Side-chain edits to an antibody Fv against the endoribonuclease YbeY

The surface of YbeY covered by the binder was formed by several helices and neighbouring loops, where aromatic and aliphatic side chains lay among arginines and acidic residues. The target came from an Omnitrophica bacterium, and the sequence used may represent one domain of the protein.

Target sequence: MPELNIRKRKTARPNPKATRKTRVAVENLQKKVSLKLPRVAAIARAVLEYEGAREATLTIAFVSSPKIRSLNRRYLRRDYVTDVLAFDLRDRHRPGEVNGDIAICVDMALRNAKAYQTSLDRELVLYVAHGILHLLGFDDHAPADIRAMREKEREILEYLGTKINVVASGKCSVFRKPLTTDI

Starting heavy and light variable domains: VH: EVQLVESGGGLVQPGGSLRLSCAASGFTFGDHFIHWVRQAPGKGLEWVASIYPKSGRTSYADSVKGRFTISADTSKNTAYLQMNSLRAEDTAVYYCAREPEYTPGIPGYRHYFDYWGQGTLVTVSS VL: DIQMTQSPSSLSASVGDRVTITCRASQSTYDWLAWYQQKPGKAPKLLIYSADYLESGVPSRFSGSRSGTDFTLTISSLQPEDFATYYCQQAGFYEIIFTFGQGTKVEIK

Co-folded model of the target and the binder:
């Protein structure tokens, strides 16, 4: 996803030694919510480890509604806002390998946290887990696949426990829109 | 097997009250939005109210705000619609419907009604 | 809030015909759309969600598409069981609010 510029951001250079390699880059590309990016990266690594990924190159971008709609339209030919997109970038599918991009819509996380009365922290971490599961080959189209994805997500969130605080302390930078139809 | 069974419909005079029930089975009741959707005779569908039973979150159509109250009892897997100050234009078949369980990352729209009950008729007439 | 303009209000068609039904949202490019089929005396049945995703068990002759605020339901080859009334439905992005189109009755010619 070149327009996200995630691939240009340097992470710690991987050691060239023959060891298990996990690289996670995280970027906050929206202005409403400040995020603890190292905490997001740590959570993503924990999910990859829990699922047994042997080698991973993962990028995670937090974006706005217009941006995720644009990505959905351009790369998946879907013209609507969604909560999380995962793009598998592997040239060859090897078991236990992850190479991909995850885009997470903060506006959708805020909306869903309100609608389902969860927390923004929980929604964002859930989307990270969901995106990683997609890159590991879990499917969410058929009813049985959806149930399996949901069960795995619940397992992962239980595994992570209370270590899911990814929203930076202090006030959220959410714009209030005094629209008569929105609140 | 997912089932939604409405009950409590009947004849009521204008200004009166009626309580509808939607008994749910075959799914985890608390994890699904539950809706009431009505259809006046010979007319189209109109959304009335919604509840997320796990949290108690509710929403109402403008046409019923202040008169109708949606509620849920998760221990009985049942949603309710308390209808007060009934008017002739409230005459309709009232359907109970659910959404799929909230799941992040399912492409596209989440707020759609995948299962519906058979409906219960409410007639508001003098 | 959101108004859905569904067209046509009715149409007559023969078995085997291609049928197209349109819904237009009055505002908002963030809203999502579903299509329902309703037969007389029965509850509505979900056909399409998220504009173009086919619900499990729905025949592949049904399809949906979107162009901006215009949404289309297509039946590629009408079957006897497809004579029914069809409704579109949208939800608001920020509020839990739902709007149905007024319906399209598909009748046998």
């Amino acid at each position: 996803m070149p327009e996200l510029n995630i691939r240009k951001r340097k992470t710690a250079r991987p050691n060239p030694k023959a060891t298990r390699k996990t690289r996670v880059a995280v970027e906050n590309l929206q202005k409403k919510v400040s995020l603890k990016l190292p905490r997001v990266a740590a959570i993503a690594r924990a999910v990859l480890e829990y699922e047994g990924a042997r080698e991973a190159t993962l990028t995670i971008a937090f974006v706005s509604s217009p941006k995720i709609r644009s990505l959905n339209r351009r790369y998946l030919r879907r013209d609507y806002v969604t909560d999380v997109l995962a793009f598998d970038l592997r040239d060859r599918h090897r078991p236990g390998e992850v190479n991909g991009d995850i885009a997470i819509c903060v506006d959708m996380a805020l909306r869903n946290a309100k609608a389902y009365q969860t927390s923004l922290d929980r929604e964002l971490v859930l989307y990270v887990a969901h995106g990683i599961l997609h890159l590991l080959g879990f499917d969410d189209h058929a009813p049985a696949d959806i149930r399996a994805m949901r069960e795995k997500e619940r397992e992962i969130l239980e595994y992570l426990g209370t270590k899911i605080n990814v929203v930076a302390s202090g006030k959220c930078s959410v714009f209030r829109k005094p629209l008569t139809t929105d609140i | 097997e997912v089932q939604l069974v409405e009950s409590g419909g009947g004849l009521v005079q204008p200004g009166g009250s009626l309580r509808l029930s939607c008994a749910a089975s075959g799914f985890t009741f608390g994890d699904h939005f539950i809706h009431w959707v009505r259809q006046a005779p010979g007319k189209g569908l109109e959304w009335v109210a919604s509840i997320y039973p796990k949290s108690g979150r509710t929403s109402y159509a403008d046409s019923v705000k202040g008169r109708f109250t949606i509620s849920a009892d998760t221990s009985k897997n049942t949603a309710y619609l308390q209808m007060n100050s009934l008017r002739a234009e409230d005459t309709a078949v009232y359907y109970c419907a659910r959404e799929p369980e909230y799941t992040p990352g399912i492409p596209g729209y989440r707020h759609y009604f995948d299962y519906w009950g058979q409906g219960t008729l409410v007639t508001v007439s003098s | 809030d959101i108004q859905m303009t569904q067209s046509p209000s009715s149409l007559s068609a023969s078995v085997g015909d291609r049928v197209t039904i349109t819904c237009r949202a009055s505002q908002s490019t963030y809203d999502w759309l579903a299509w329902y089929q309703q037969k007389p005396g029965k509850a509505p049945k979900l056909l399409i969600y998220s504009a173009d995703y086919l619900e499990s068990g729905v025949p592949s002759r049904f399809s949906g598409s979107r162009s901006g605020t215009d949404f289309t339901l297509t039946i590629s080859s009408l079957q006897p069981e497809d004579f029914a009334t069809y409704y579109c439905q949208q939800a608001g992005f920020y509020e839990i609010i739902f709007t149905f189109g007024q319906g399209t009755k598909v009748e046998i010619k």

Residues were numbered sequentially along each chain, without an antibody numbering scheme. Each candidate was made from the best design so far, called the parent, and compared with it. All structures and effects on binding were computed from predicted interfaces, and none was measured.

The first candidate carried heavy Y52L + heavy R110D + light D52Y. Heavy Y52 had rested against target Y116, while heavy R110 and light D52 had formed salt bridges with target D83 and R78, respectively. These edits probably left the binder holding the target far less tightly. No reliable bound arrangement emerged. Losing the charge pairs and placing an acid near target D83 were plausible causes, although the edits could not be separated.

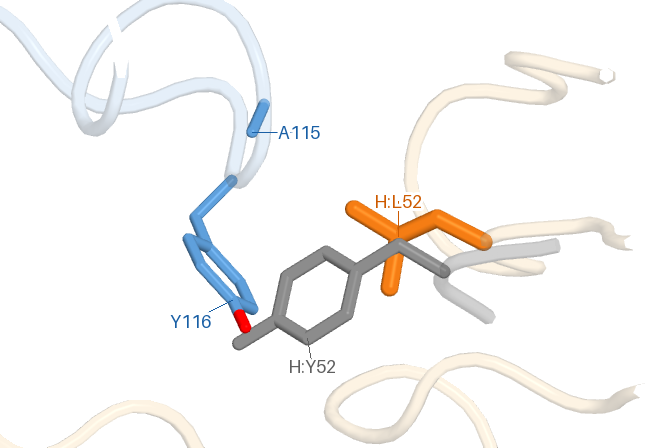
Heavy Y52L beside target A115 and Y116, with the old side chain in gray, the new one in orange and target residues in blue. Each close-up shows one of several predicted models, with close polar atoms joined by dashes; the text goes by what most predictions agree on, which may be fewer bonds.

Heavy T103S removed a methyl group from a CDR-H3 residue lying against target R150. The binder bearing it was predicted to outperform the parent, and became the new parent. Serine kept the same contact, so the contacts did not explain the gain, though an unbranched side chain may have fitted the loop more easily.

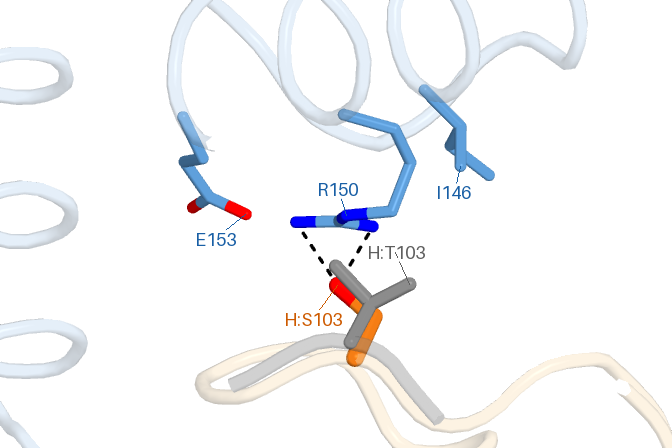
Heavy T103S with target I146, R150 and E153.

Heavy I106Q replaced a CDR-H3 isoleucine that only grazed target D140. The computed outcome was no real change in binding, and the edit was set aside. Glutamine hydrogen-bonded to the backbone and side chain of target D140 and met target I146, while the binder shifted and gained contacts elsewhere. The new bonds may only have repaid the cost of taking polar groups out of water.

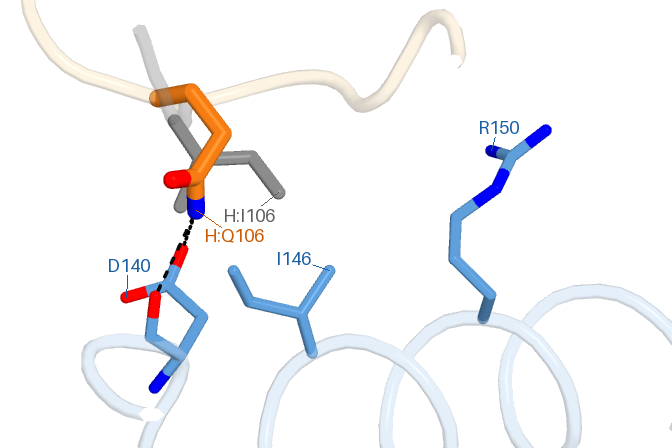
Heavy I106Q with target D140, I146 and R150.

Light Y30H altered a CDR-L1 tyrosine that sat against target V81. It probably weakened binding, and the parent was kept. The binder moved, and histidine lay against target Y80 and I183 instead. The smaller, more polar ring was presumably a poorer partner for the valine.

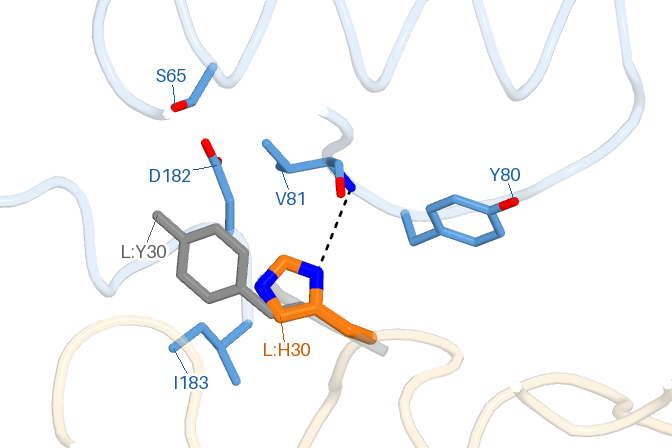
Light Y30H with target S65, Y80, V81, D182 and I183.

The next candidate combined heavy R57K + heavy I106Q + heavy Y109G. In CDR-H2, heavy R57 had touched target Q117 and hydrogen-bonded to the backbone of target K114. In CDR-H3, heavy I106 had skimmed target D140, and heavy Y109 had lain against target D83 and M108. This binder outperformed the parent in the prediction, and all three edits were carried forward. Lysine kept only the contact with target Q117, glutamine again engaged target D140 and I146, and glycine had no persistent partner. Light Y94 also reached target P178. Since heavy I106Q alone had been neutral, the gain seemed to need at least one of the other edits, perhaps through a less crowded loop.

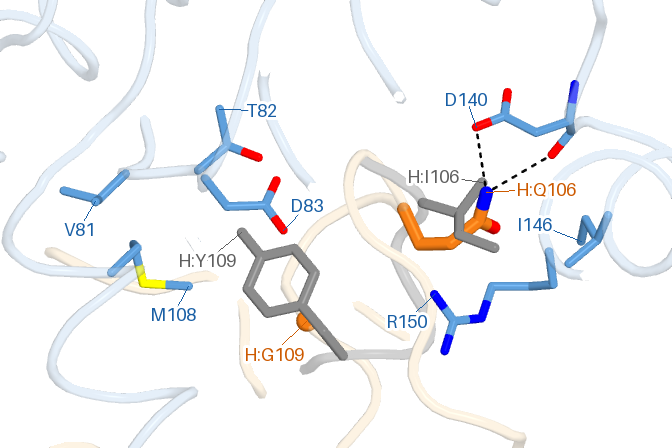
Heavy I106Q and heavy Y109G with target V81, T82, D83, M108, D140, I146 and R150.

Heavy F33Y + heavy P104L + light Y94G changed three loops. Heavy F33 had contacted target Y116, and light Y94 had lain along target F175 to P178. Heavy P104 had nestled among target L126, Y127 and H130, with a backbone hydrogen bond to the histidine. The outcome was a predicted loss of binding, and the candidate was dropped. The new tyrosine bonded to the backbone of target A115, while glycine merely brushed target R111 and K114. Leucine occupied the proline's site and reached target D83 but lacked the backbone bond. Heavy S103 also left target R150, and heavy Q106 lost a bond to target D140. A disturbed CDR-H3 was one possible cause.

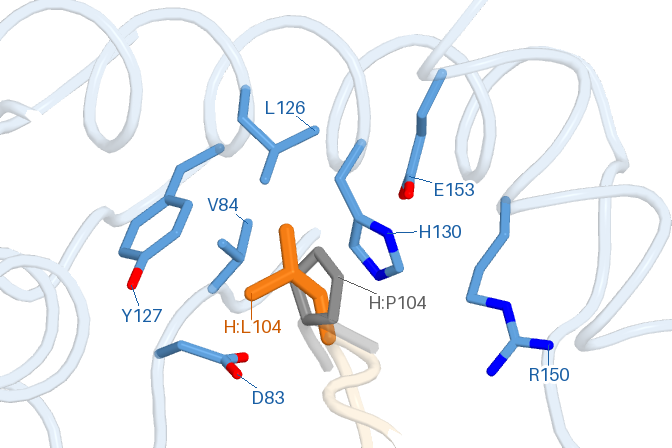
Heavy P104L with target D83, V84, L126, Y127, H130, R150 and E153.

Heavy P104L + light D31Y + light F93Y replaced the same proline in other company. Light D31 had touched target Y80, while light F93 had covered target M108, R111 and F175 and bonded to R111 through its backbone. Together the edits probably left binding far weaker, and none was kept. Light Y31 stayed against target Y80, and light Y93 kept the backbone bond but turned its ring toward target S65 and V81. The hydrogen bonds from heavy 104 to target H130 and from heavy Q106 to target D140 were again lost, suggesting that proline shaped the loop, although its effect was not isolated.

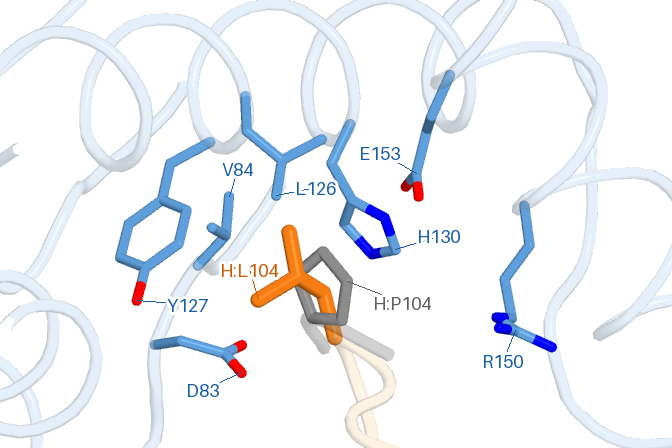
Heavy P104L amid target D83, V84, L126, Y127, H130, R150 and E153.

In heavy D31S + heavy G105Y + light F93T, the first edit removed an aspartate paired with target R154. The second replaced a glycine whose backbone bonded to target D83, and the third took away the ring over target M108, R111 and F175. This binder was predicted to underperform the parent by a wide margin and was discarded. It could not be placed on the target with any certainty. Tyrosine may have been too bulky for the glycine's place, but either other edit could have contributed.

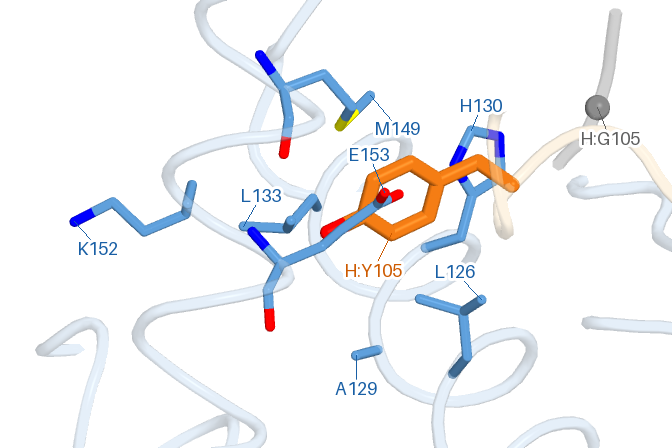
Heavy G105Y, with the variant laid onto the earlier design's pose, near target L126, A129, H130, L133, M149, K152 and E153.

Light Y53F removed the hydroxyl from a CDR-L2 tyrosine that both leaned on and hydrogen-bonded to target R78. The modelled outcome was essentially unchanged binding, so the parent stood. Phenylalanine remained against the arginine, and heavy P104 gained contact with target R150. The hydroxyl's bond apparently contributed little.

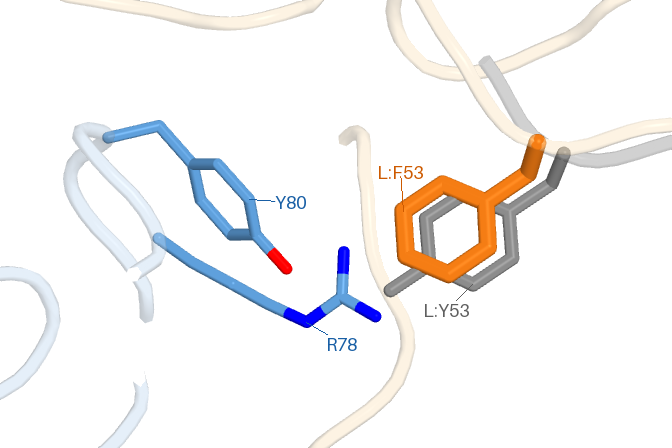
Light Y53F with target R78 and Y80.

Light Y94D put an acid in place of the CDR-L3 tyrosine lying along target F175, R176, K177 and P178. It probably tightened binding, and this candidate became the parent. Aspartate gave up those contacts and only just reached target K114. No salt bridge accounted for the gain, but a negative charge may have suited the basic surroundings. Glycine had shed the same contacts in a candidate that fared worse, though other edits had accompanied it.

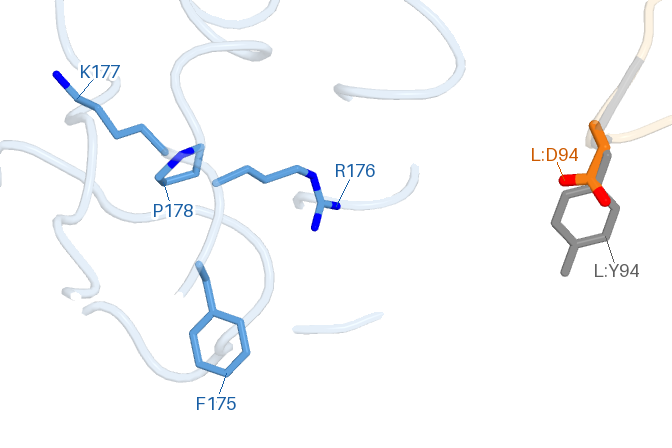
Light Y94D with target F175, R176, K177 and P178.

Heavy F33I exchanged the CDR-H1 ring resting on target Y116 for a branched aliphatic side chain. The resulting binder was predicted to underperform the parent and was not retained. Isoleucine still touched the tyrosine, but a flat ring presumably matched it better.

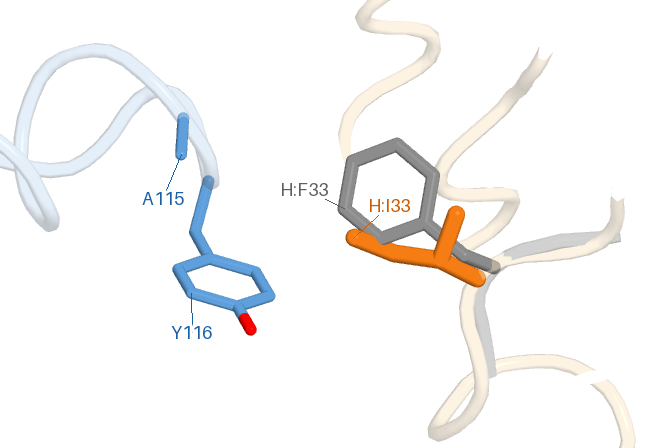
Heavy F33I with target A115 and Y116.

Heavy S55D charged a small CDR-H2 residue that abutted target Q117. The outcome was a large predicted loss of binding, and serine was kept. Aspartate made the same contact, and heavy R110 gained a salt bridge with target D83, so the contacts offered no explanation. Partly burying a carboxylate without a positive partner may have been costly.

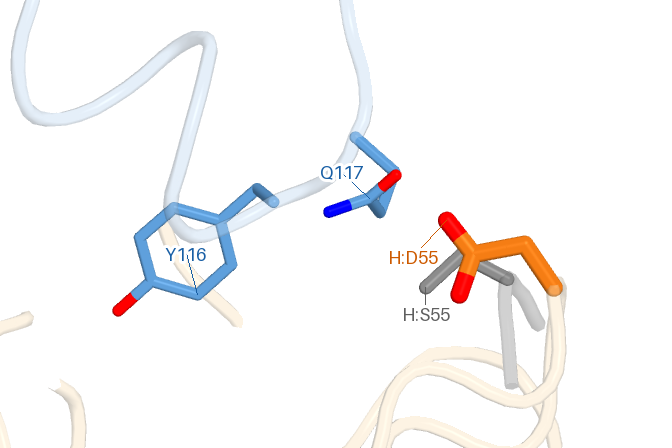
Heavy S55D with target Y116 and Q117.

Light F93P replaced the CDR-L3 phenylalanine that lay over target M108 and R111 and bonded to the latter through its backbone. It probably loosened binding and was rejected. Proline preserved the backbone bond but not the side-chain packing, and heavy H111 no longer pressed against target R111. The ring therefore seemed important, consistent with the poor showing of the combinations containing tyrosine or threonine here.

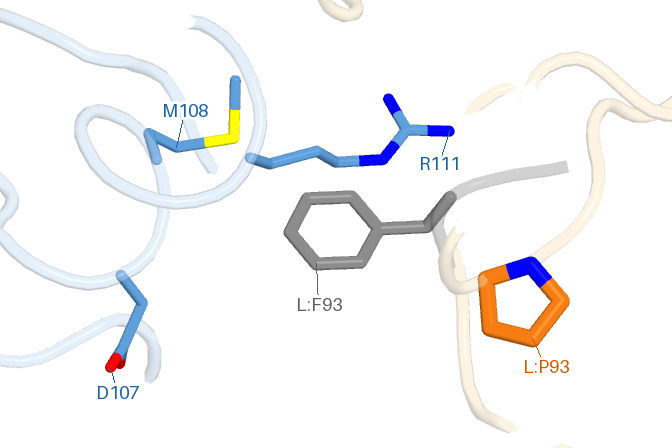
Light F93P with target D107, M108 and R111.

Heavy Y52R + heavy S55W + light D31K altered residues that had touched target Y116, Q117 and Y80, respectively. This binder fell far short of the parent in the prediction and went no further. No dependable bound structure was obtained. Extra positive charge against an arginine-rich surface and extra bulk beside target Q117 were both possible causes.

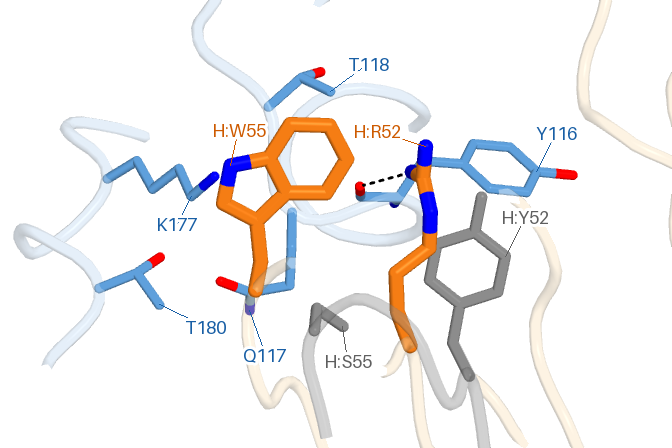
Heavy S55W and heavy Y52R with target Y116, Q117, T118, K177 and T180.

Light S28R changed a CDR-L1 serine whose backbone hydrogen-bonded to target R69. The computed outcome was a loss of binding, and the parent remained. Arginine found no lasting partner, and the framework residue light R66 lost its bond to the backbone of target D79. Light D31 came close to that like-charged aspartate, although heavy P107 and light Y53 gained contacts with target Y80. Repulsion from target R69 may have displaced the loop.

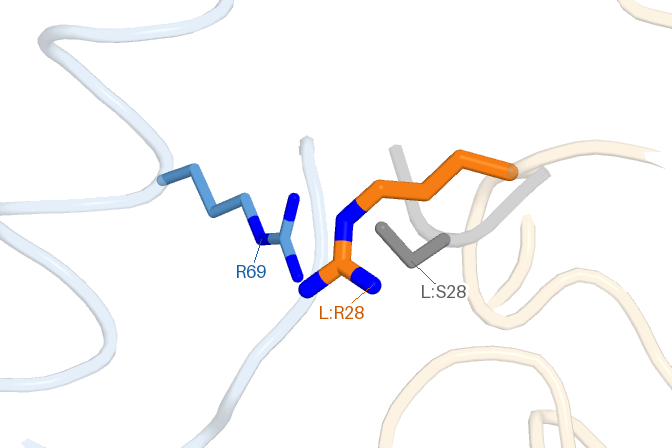
Light S28R near target R69, with the old binder laid onto the new pose.

Light D31Y, now alone, replaced the CDR-L1 aspartate beside target Y80. It probably left the binder holding the target far less tightly, and was not adopted. Tyrosine hydrogen-bonded to target R69 and spread across target Y80 and V81, and other contacts appeared, but light R66 again lost its bond to target D79. Added contacts apparently could not make up for the greater bulk or the lost negative charge. That reading also fitted the earlier combinations with tyrosine or lysine here.

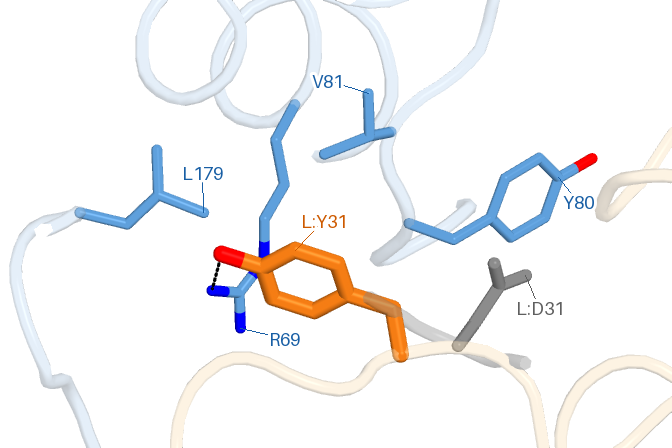
Light D31Y near target R69, Y80, V81 and L179, with the old binder laid onto the new pose.

The best design overall carried heavy R57K + heavy T103S + heavy I106Q + heavy Y109G + light Y94D. It was predicted to bind far better than the starting Fv, with a confidently modelled interface.

Final sequence: VH: EVQLVESGGGLVQPGGSLRLSCAASGFTFGDHFIHWVRQAPGKGLEWVASIYPKSGKTSYADSVKGRFTISADTSKNTAYLQMNSLRAEDTAVYYCAREPEYSPGQPGGRHYFDYWGQGTLVTVSS VL: DIQMTQSPSSLSASVGDRVTITCRASQSTYDWLAWYQQKPGKAPKLLIYSADYLESGVPSRFSGSRSGTDFTLTISSLQPEDFATYYCQQAGFDEIIFTFGQGTKVEIK

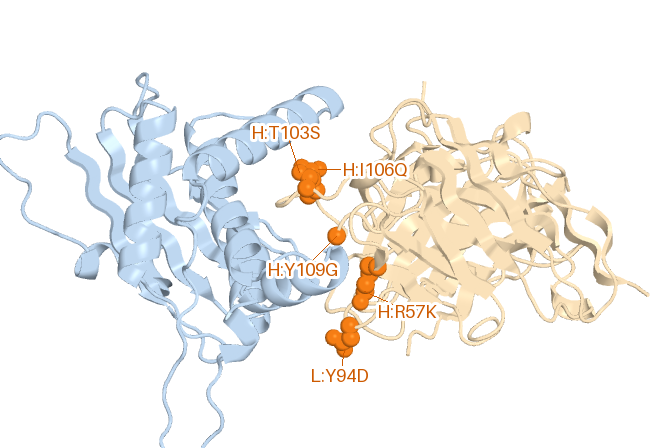
The whole final complex, with the target in pale blue, the binder in pale orange and side chains that differ from the start as orange spheres.

The predictions favored an interface centred on CDR-H3. Heavy E101 paired with target R150 and R154, and heavy Y102 hydrogen-bonded to target N112, E123 and Y127, though neither was varied. Serine was preferred to threonine at heavy 103. Proline at heavy 104 and glycine at heavy 105 bonded through their backbones to target H130 and D83, and were replaced only in unsuccessful combinations. Lysine at heavy 57, glutamine at heavy 106 and glycine at heavy 109 were supported only as a set.

Around this centre, the predictions favored phenylalanine at heavy 33 against target Y116, tyrosine at light 30 against target V81, and phenylalanine at light 93 over target M108 and R111. Small, neutral serine suited heavy 55, aspartate suited light 31 and 94, and the hydroxyl at light 53 was dispensable. They argued against an acid beside target Q117, an arginine near target R69, a bulky ring at light 31, and adding contacts for their own sake.